# Shaping a nanobody against a Deinococcus sensory transduction regulator

A phenylalanine on a strand, with an acidic residue two places away on either side, marks this site on a sensory transduction regulator from Deinococcus. Helices supply most of the remaining surface, and the binder is a nanobody. All structures and outcomes here are model predictions, untested by experiment.

Target sequence: MTLHPAAHASSPLTEDLVTALRQLGLQADWLDDGALVEVGDHRIVLDVTRGGEGEVLVRAHMPLDIFVEEDSLPDSLMGLNLMNQTLDFGTLLLDPVEEEAEDDTPGTFAIVGRTVIWLGGTGPADVQRLSTHLHRFEAEVFNSLESAVNSAGAMTA

Starting nanobody: DVQLVESGGGLVQAGGSLRLSCAASGFTSQYSYDYWGRQAPGKGREWVSGITGIGSLTAYAKSVKGRFTISRDNAKNTLYLQMNNLKPEDTALYYCARKKSFFAWNDYWGQGTQVTVSS

The two are predicted to dock like this:
């Protein structure tokens, strides 16, 4: 299932955050269960909840549109494990992709970045901190993937 | 079994352009990692550019970034390398390769197409 255009479950908290992100100049919109923000060449889905003492928890998921079939899971899990040891701002995960109508197709998994950040609220300093964190996460994931691509293309015979 | 056949090489003057093609036969895979490499006379193999199966991630060697563009057409199972502003140091045998998945250890290789850039 793709986007949910009919369901409007966005909270005032999510709407406040999206508004503040837009004021910083980011492309941001709210979704059925959160927000969507563009960072670099990637789209990041935010799940925003209120914590204790006015704090805000932001869970971010960054789809990378790199797919792994079931037969390649061992290599992919090992590669991601090694990459995760070098990440400072989040992790790379394999998420199962929902099955299509074809029932004999081997399972498909997507590589997704995940990061979580606590904010003191949704004030300008908080939103700037969020923006900085998301940019650092996107950049480190991209740099790590680019390095892996270079290594994967190196001498193999 | 995958077979890869390159085409589009030739002789071109410096500053010119060429477009290489790599036709794959066998399986089409949105999961593959495909790349171009090159080997100049008397030198080792050099990775040039790579692309994931749906084109979501592309990467380039520093020496070609901004001049070369990798792309793929999954309907035709074909990989492309657009080479602009060619320099004599780009002279090499260019070959394509496919890894079955992004992290796979083994590759399928083409035999290569010669690109010669005259000054």
């Amino acid at each position: 299932m793709t986007l949910h255009p009919a369901a409007h479950a966005s909270s005032p908290l999510t709407e406040d955050l999206v508004t503040a992100l837009r004021q910083l100049g980011l492309q941001a919109d709210w979704l059925d269960d959160g927000a969507l923000v563009e960072v670099g060449d990637h789209r990041i889905v935010l799940d925003v909840t209120r914590g204790g003492e006015g704090e805000v928890l932001v869970r971010a998921h960054m789809p990378l549109d790199i797919f792994v079939e079931e037969d390649s899971l061992p290599d992919s899990l090992m590669g991601l494990n090694l990459m995760n040891q070098t990440l400072d701002f989040g992790t790379l995960l394999l998420d199962p992709v929902e099955e299509e109508a074809e029932d004999d197709t081997p399972g498909t998994f997507a590589i997704v970045g995940r990061t979580v950040i606590w904010l003191g609220g949704t004030g300008p300093a908080d939103v700037q901190r969020l923006s900085t964190h998301l940019h650092r996460f996107e950049a480190e994931v991209f740099n790590s993937l680019e390095s892996a691509v270079n290594s994967a293309g190196a001498m193999t015979a | 079994d995958v077979q890869l056949v390159e085409s589009g090489g030739g002789l071109v003057q410096a500053g010119g352009s060429l477009r290489l093609s790599c036709a794959a036969s066998g399986f089409t895979s949105q999961y593959s990692y495909d790349y171009w490499g090159r080997q100049a006379p008397g030198k080792g193999r050099e990775w040039v550019s790579g692309i994931t199966g749906i084109g979501s991630l592309t990467a380039y060697a520093k020496s070609v970034k901004g001049r070369f563009t990798i792309s793929r057409d999954n309907a035709k199972n074909t990989l492309y390398l657009q080479m602009n502003n060619l320099k004599p140091e780009d002279t090499a045998l260019y070959y394509c390769a496919r890894k079955k998945s992004f992290f796979a250890w083994n590759d399928y290789w083409g035999q290569g197409t010669q690109v010669t850039v005259s000054s």

Numbering runs sequentially along each chain and follows no antibody scheme. Each mutant is compared with the working design, the best nanobody so far.

## W105->P

Q: In CDR3, W105 only grazes target D75 and T156. Is W105->P likely to reinforce the interaction?

A: Yes, it is predicted to, and the change is kept. Proline still brushes D75, while binder W109 gains contact with target A157. The tryptophan seems to contribute little, and proline may help by stiffening the loop.

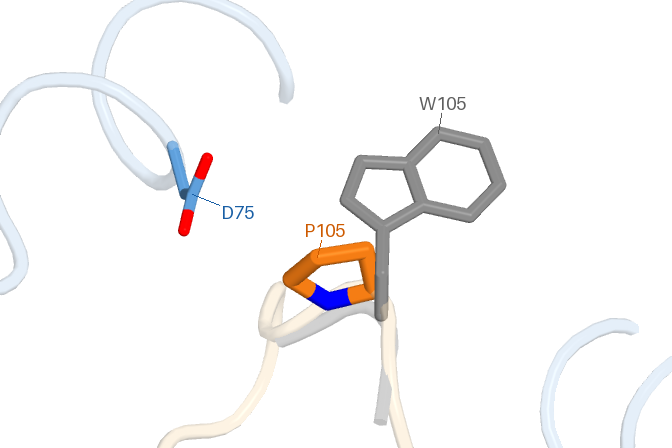
W105->P near target D75, with the old side chain gray, the new one orange and target residues blue. In every panel, a dashed line is a polar contact in that particular model; the text counts only contacts that most of the models share.

## I54->G + N106->F

Q: I54 in CDR2 rests on target D65 and F67, while N106 in CDR3 has no stable target partner. True or false: the I54->G + N106->F mutant and the working design bind about equally?

A: False; predicted binding is far worse, and the mutant cannot be placed reliably. Glycine removes a packing side chain and phenylalanine may disturb CDR3, so either could be responsible.

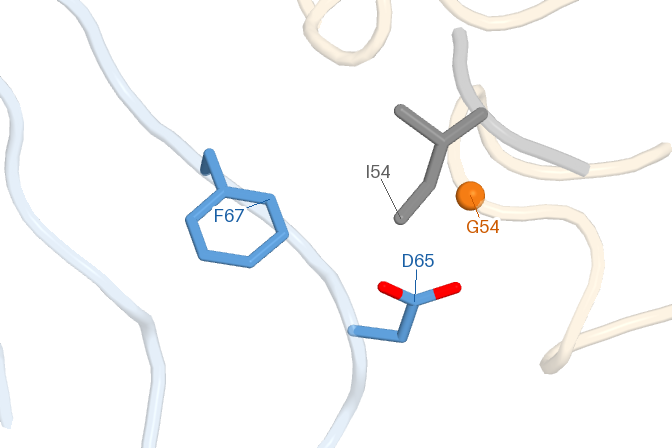
I54->G beside target D65 and F67.

## Y35->S + S56->W

Q: Y35 in CDR1 touches target G153 and hydrogen-bonds to T156; S56 in CDR2 bonds to the backbone of target D65. Does Y35->S + S56->W retain less affinity than the working design?

A: Yes, far less in the prediction, with no trustworthy pose. Serine may be too short to reach the helix, and tryptophan may crowd the target's loop.

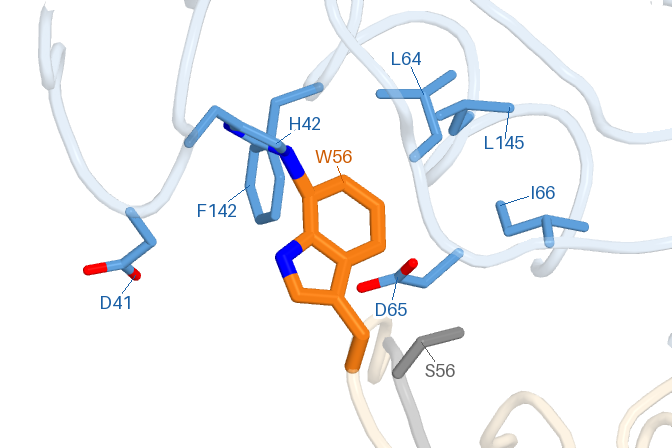
S56->W near target H42, L64, D65 and I66.

## F102->Y + F103->I

Q: In CDR3, F102 lies against target A148 and V149, and F103 against target D75, S76, G79, L80 and M83. Should F102->Y + F103->I go into affinity maturation?

A: No; it is expected to undermine binding severely, and its placement is uncertain. Branched isoleucine may fit over G79 less well than a flat ring, or tyrosine's hydroxyl may be unwelcome among nonpolar neighbors.

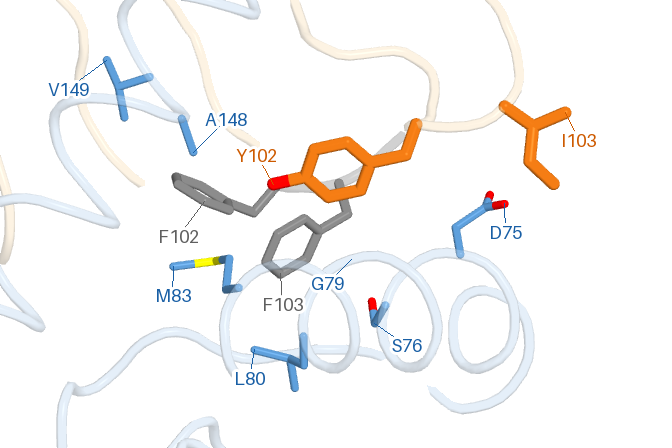
F102->Y + F103->I overlaid on the working design's pose, near target G79, M83, A148 and V149.

## Y33->L + F102->L

Q: Y33 in CDR1 touches target V149, and binder F102 meets both A148 and V149. Does Y33->L + F102->L hurt binding?

A: Yes, modelled binding suffers greatly, and no dependable complex emerges. Leucines are hydrophobic, but they may cover this helix less fully than the rings do.

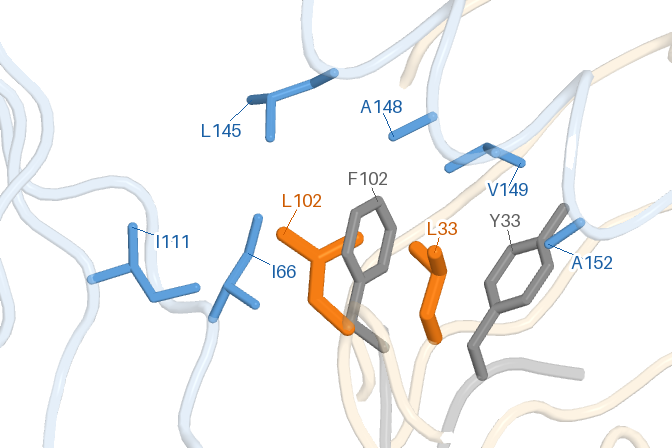
Y33->L + F102->L around target L145, A148, V149 and A152.

## I54->Y + K99->Y

Q: Binder I54 contacts target D65 and F67, and K99 in CDR3 leans on target A152. Can I order I54->Y + K99->Y without worrying about losing binding?

A: No, binding is predicted to drop sharply. One or both rings may be too bulky, but the pose is too uncertain for contacts to explain the loss.

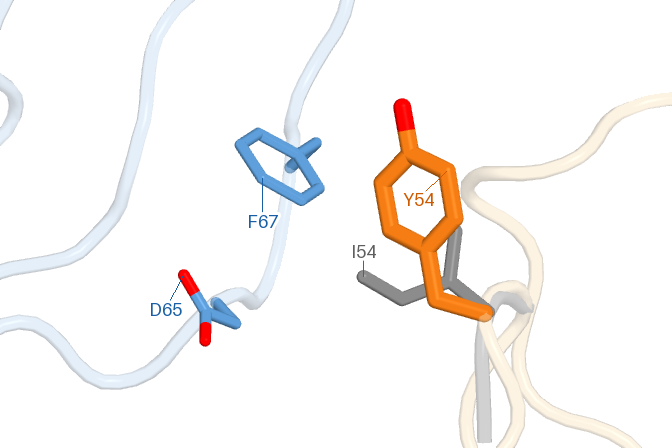
I54->Y overlaid on the working design's pose, beside target D65 and F67.

## I54->R + L57->Y

Q: In CDR2, I54 sits on target D65 and F67, and L57 on target F142, L145 and V149. Is I54->R + L57->Y likely to reinforce the interaction?

A: Yes, the computed interaction is stronger, and both changes join the working design. Arginine preserves the packing and adds a salt bridge to D65. Tyrosine lets go of V149 but reaches target H42, L64 and I66, hydrogen-bonding to H42 and the L64 backbone. Nearby, binder T52 leaves I66, and binder S56 shifts its bond to the D65 side chain. Both new residues combine packing with polar bonds, so either may account for the gain.

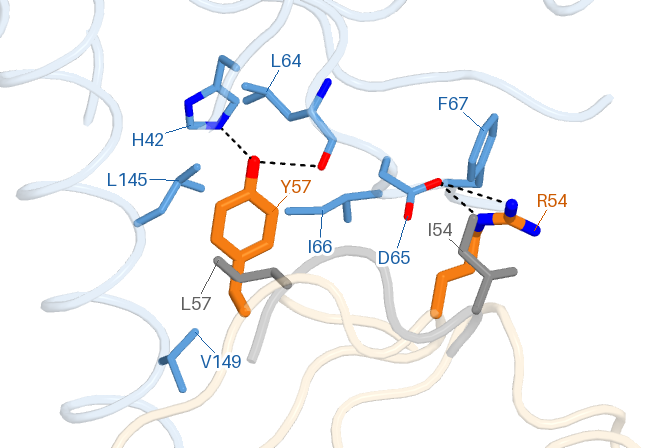
I54->R + L57->Y among target H42, L64, D65, I66 and F67.

## Y31->T + F102->Y

Q: Y31 in CDR1 covers target F67, V68, E69 and T108, hydrogen-bonding to the last; binder F102 touches target A148 and V149. True or false: Y31->T + F102->Y binds about as well as the working design?

A: False; it is predicted to bind far worse, with no clear docking arrangement. Threonine probably cannot span the same strand surface. Both mutants carrying F102->Y fare badly, though neither isolates it.

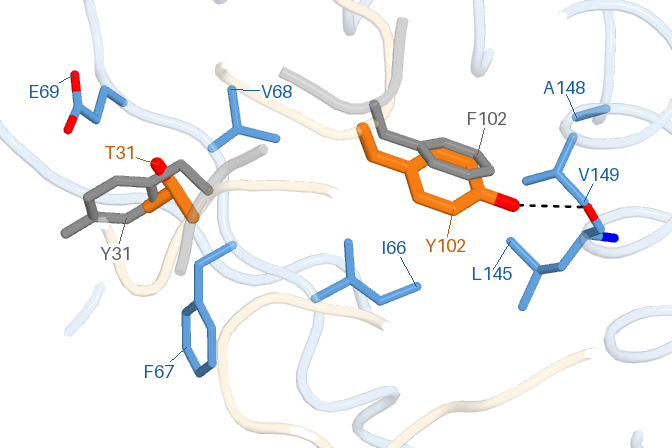
Y31->T + F102->Y with target F67, V68, E69, A148 and V149.

## Y31->Q

Q: Binder Y31 lies across target F67, V68, E69 and T108. Does the Y31->Q mutant retain less affinity than the working design?

A: Yes, predicted affinity is lower. Glutamine keeps only E69 and loses the T108 hydrogen bond. Binder S101 gains a bond to target S72, but binder Y33 leaves target A152 and binder Y57 loses its bond to target L64. A flexible amide seems a poor substitute for a broad ring on these strands.

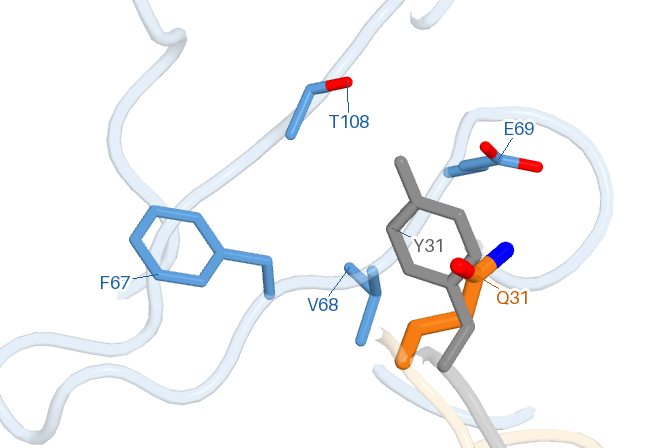
Y31->Q against target F67, V68, E69 and T108.

## S56->H + F102->M

Q: Binder S56 hydrogen-bonds to target D65, and binder F102 rests on target A148 and V149. Should S56->H + F102->M go into affinity maturation?

A: Yes; it boosts modelled binding, and both changes carry forward. Histidine touches D65 without the bond, and methionine keeps the phenylalanine's partners. Binder Y33 gains a bond to the backbone of target G153, while binder K99 stops packing against target A152. Flexible methionine may settle better against the helix, though its share of the gain is unknown.

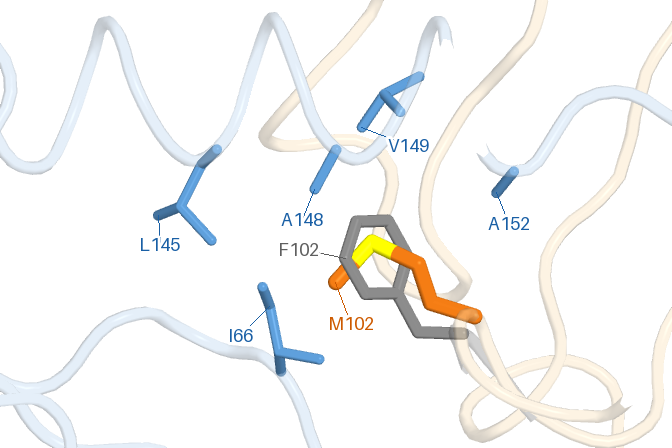
F102->M near target L145, A148, V149 and A152.

## H56->S + F103->W

Q: Binder H56 touches target D65, and binder F103 covers target D75, S76, G79, L80 and M83. Does H56->S + F103->W hurt binding?

A: No, it is predicted to help, and this becomes the working design. Serine restores the D65 hydrogen bond, while tryptophan keeps the helical contacts and extends to target I111. Binder K99 also bonds to the backbone of target A152. The larger ring may fill the space better, but the restored serine could contribute too.

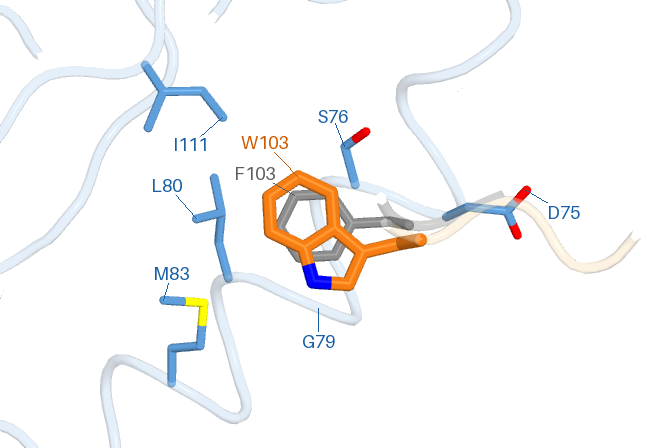
F103->W among target D75, S76, G79, L80, M83 and I111.

## W103->H

Q: Binder W103 spans the target helix from D75 to M83 and touches target I111. Can I order W103->H without fear of losing binding?

A: No, binding is expected to fall. Histidine holds the helical contacts but misses I111, and binder K99 trades its bond to target A152 for simple packing. This single change suggests that the spot prefers a larger, more hydrophobic ring.

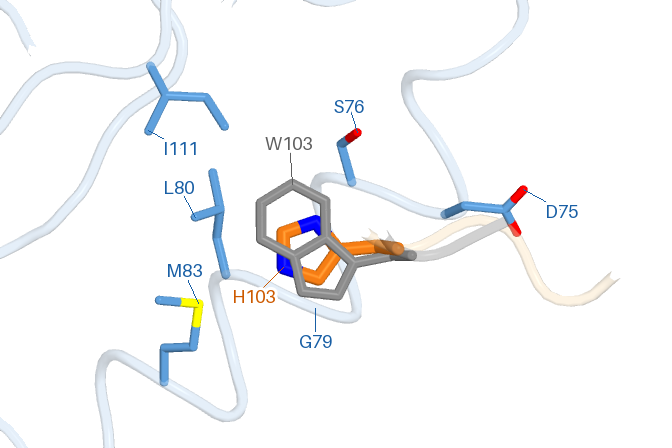
W103->H among target D75, S76, G79, L80, M83 and I111.

## Y31->N + Y33->L

Q: Binder Y31 covers target F67, V68, E69 and T108. Binder Y33 touches target A152 and hydrogen-bonds to the backbone at V149 and G153. Is Y31->N + Y33->L likely to reinforce the interaction?

A: No, the predicted interaction is much weaker. Asparagine bonds to E69 but gives up V68 and T108. Leucine, lacking a hydroxyl, loses the backbone bonds, and binder S56, K99 and M102 also shed contacts. Losses on both strand and helix probably add up.

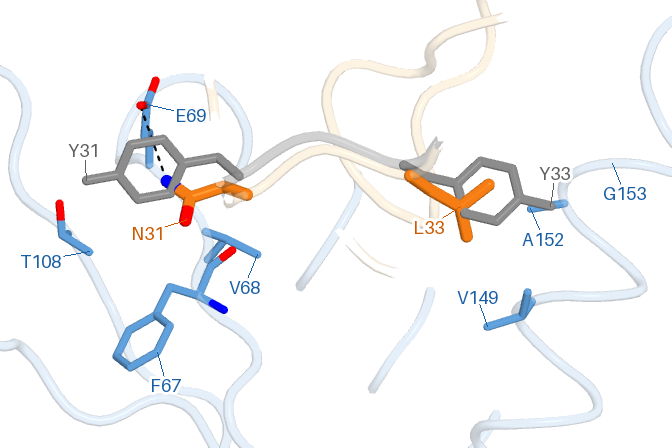
Y31->N + Y33->L with target F67, E69, T108, V149 and G153.

## G50->M + S101->T

Q: G50 in CDR2 skims target V149, and S101 in CDR3 lightly brushes target V68, S72 and S76. True or false: G50->M + S101->T binds about as well as the working design?

A: False; computed binding is far worse, and the pose is unresolved. These small residues may sit where there is little room for extra atoms.

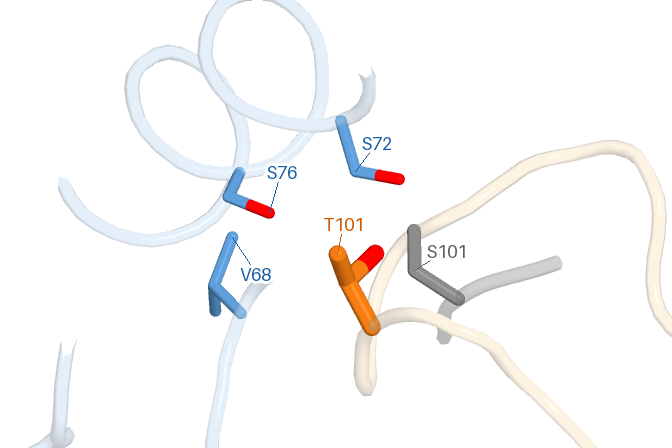
S101->T near target V68, S72 and S76.

## Y31->N + Y57->R

Q: Binder Y31 rests on target F67, V68, E69 and T108. Binder Y57 contacts target L64, I66 and L145, bonding to H42 and the L64 backbone. Does Y31->N + Y57->R retain less affinity than the working design?

A: Yes, much less is predicted. Asparagine keeps F67 and bonds to E69 but again loses V68 and T108. Arginine still bonds to H42 and lies on target L145 and V149, yet abandons L64 and I66. Reduced packing along the target's L64 to V68 stretch is a plausible cause.

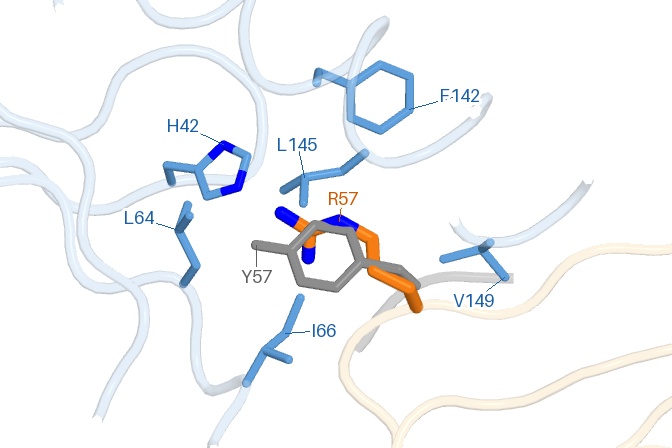
Y57->R among target H42, L64, I66, L145 and V149.

## What the target wants

The best design combines I54->R + L57->Y + F102->M + F103->W + W105->P. Its interface is confidently modelled, and it is predicted to bind far better than the start.

Final nanobody: DVQLVESGGGLVQAGGSLRLSCAASGFTSQYSYDYWGRQAPGKGREWVSGITGRGSYTAYAKSVKGRFTISRDNAKNTLYLQMNNLKPEDTALYYCARKKSMWAPNDYWGQGTQVTVSS

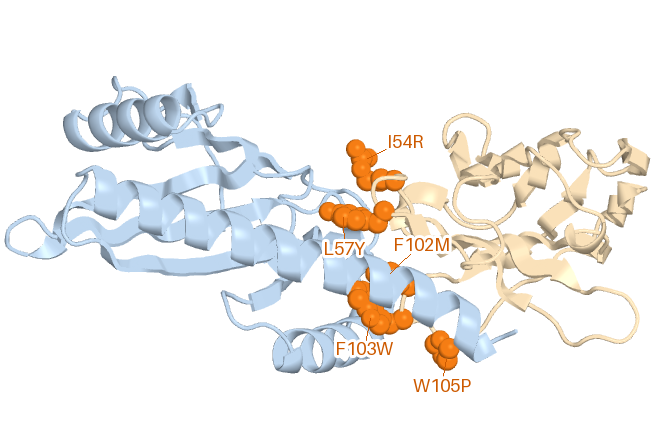
The final complex, with the target pale blue, the binder pale orange and side chains that differ from the start as orange spheres.

The predictions favor large aromatics at binder positions 31 and 103, each supported by a single change: tyrosine across the target strand around F67, and tryptophan over target G79, reaching I111. They also favor proline over tryptophan at binder position 105.

Paired changes give less direct support to the rest. They favor binder tyrosines at 33 and 57, which pack while bonding to target backbone, arginine at 54 and serine at 56 beside the target's acidic D65, and flexible, nonpolar methionine at 102 against target A148 and V149.

The predictions argue against smaller polar side chains at binder positions 31 and 103. More tentatively, they warn against giving up the binder's tyrosines at 33, 35 and 57, placing tyrosine at 99 or 102, and adding bulk at 50 and 101.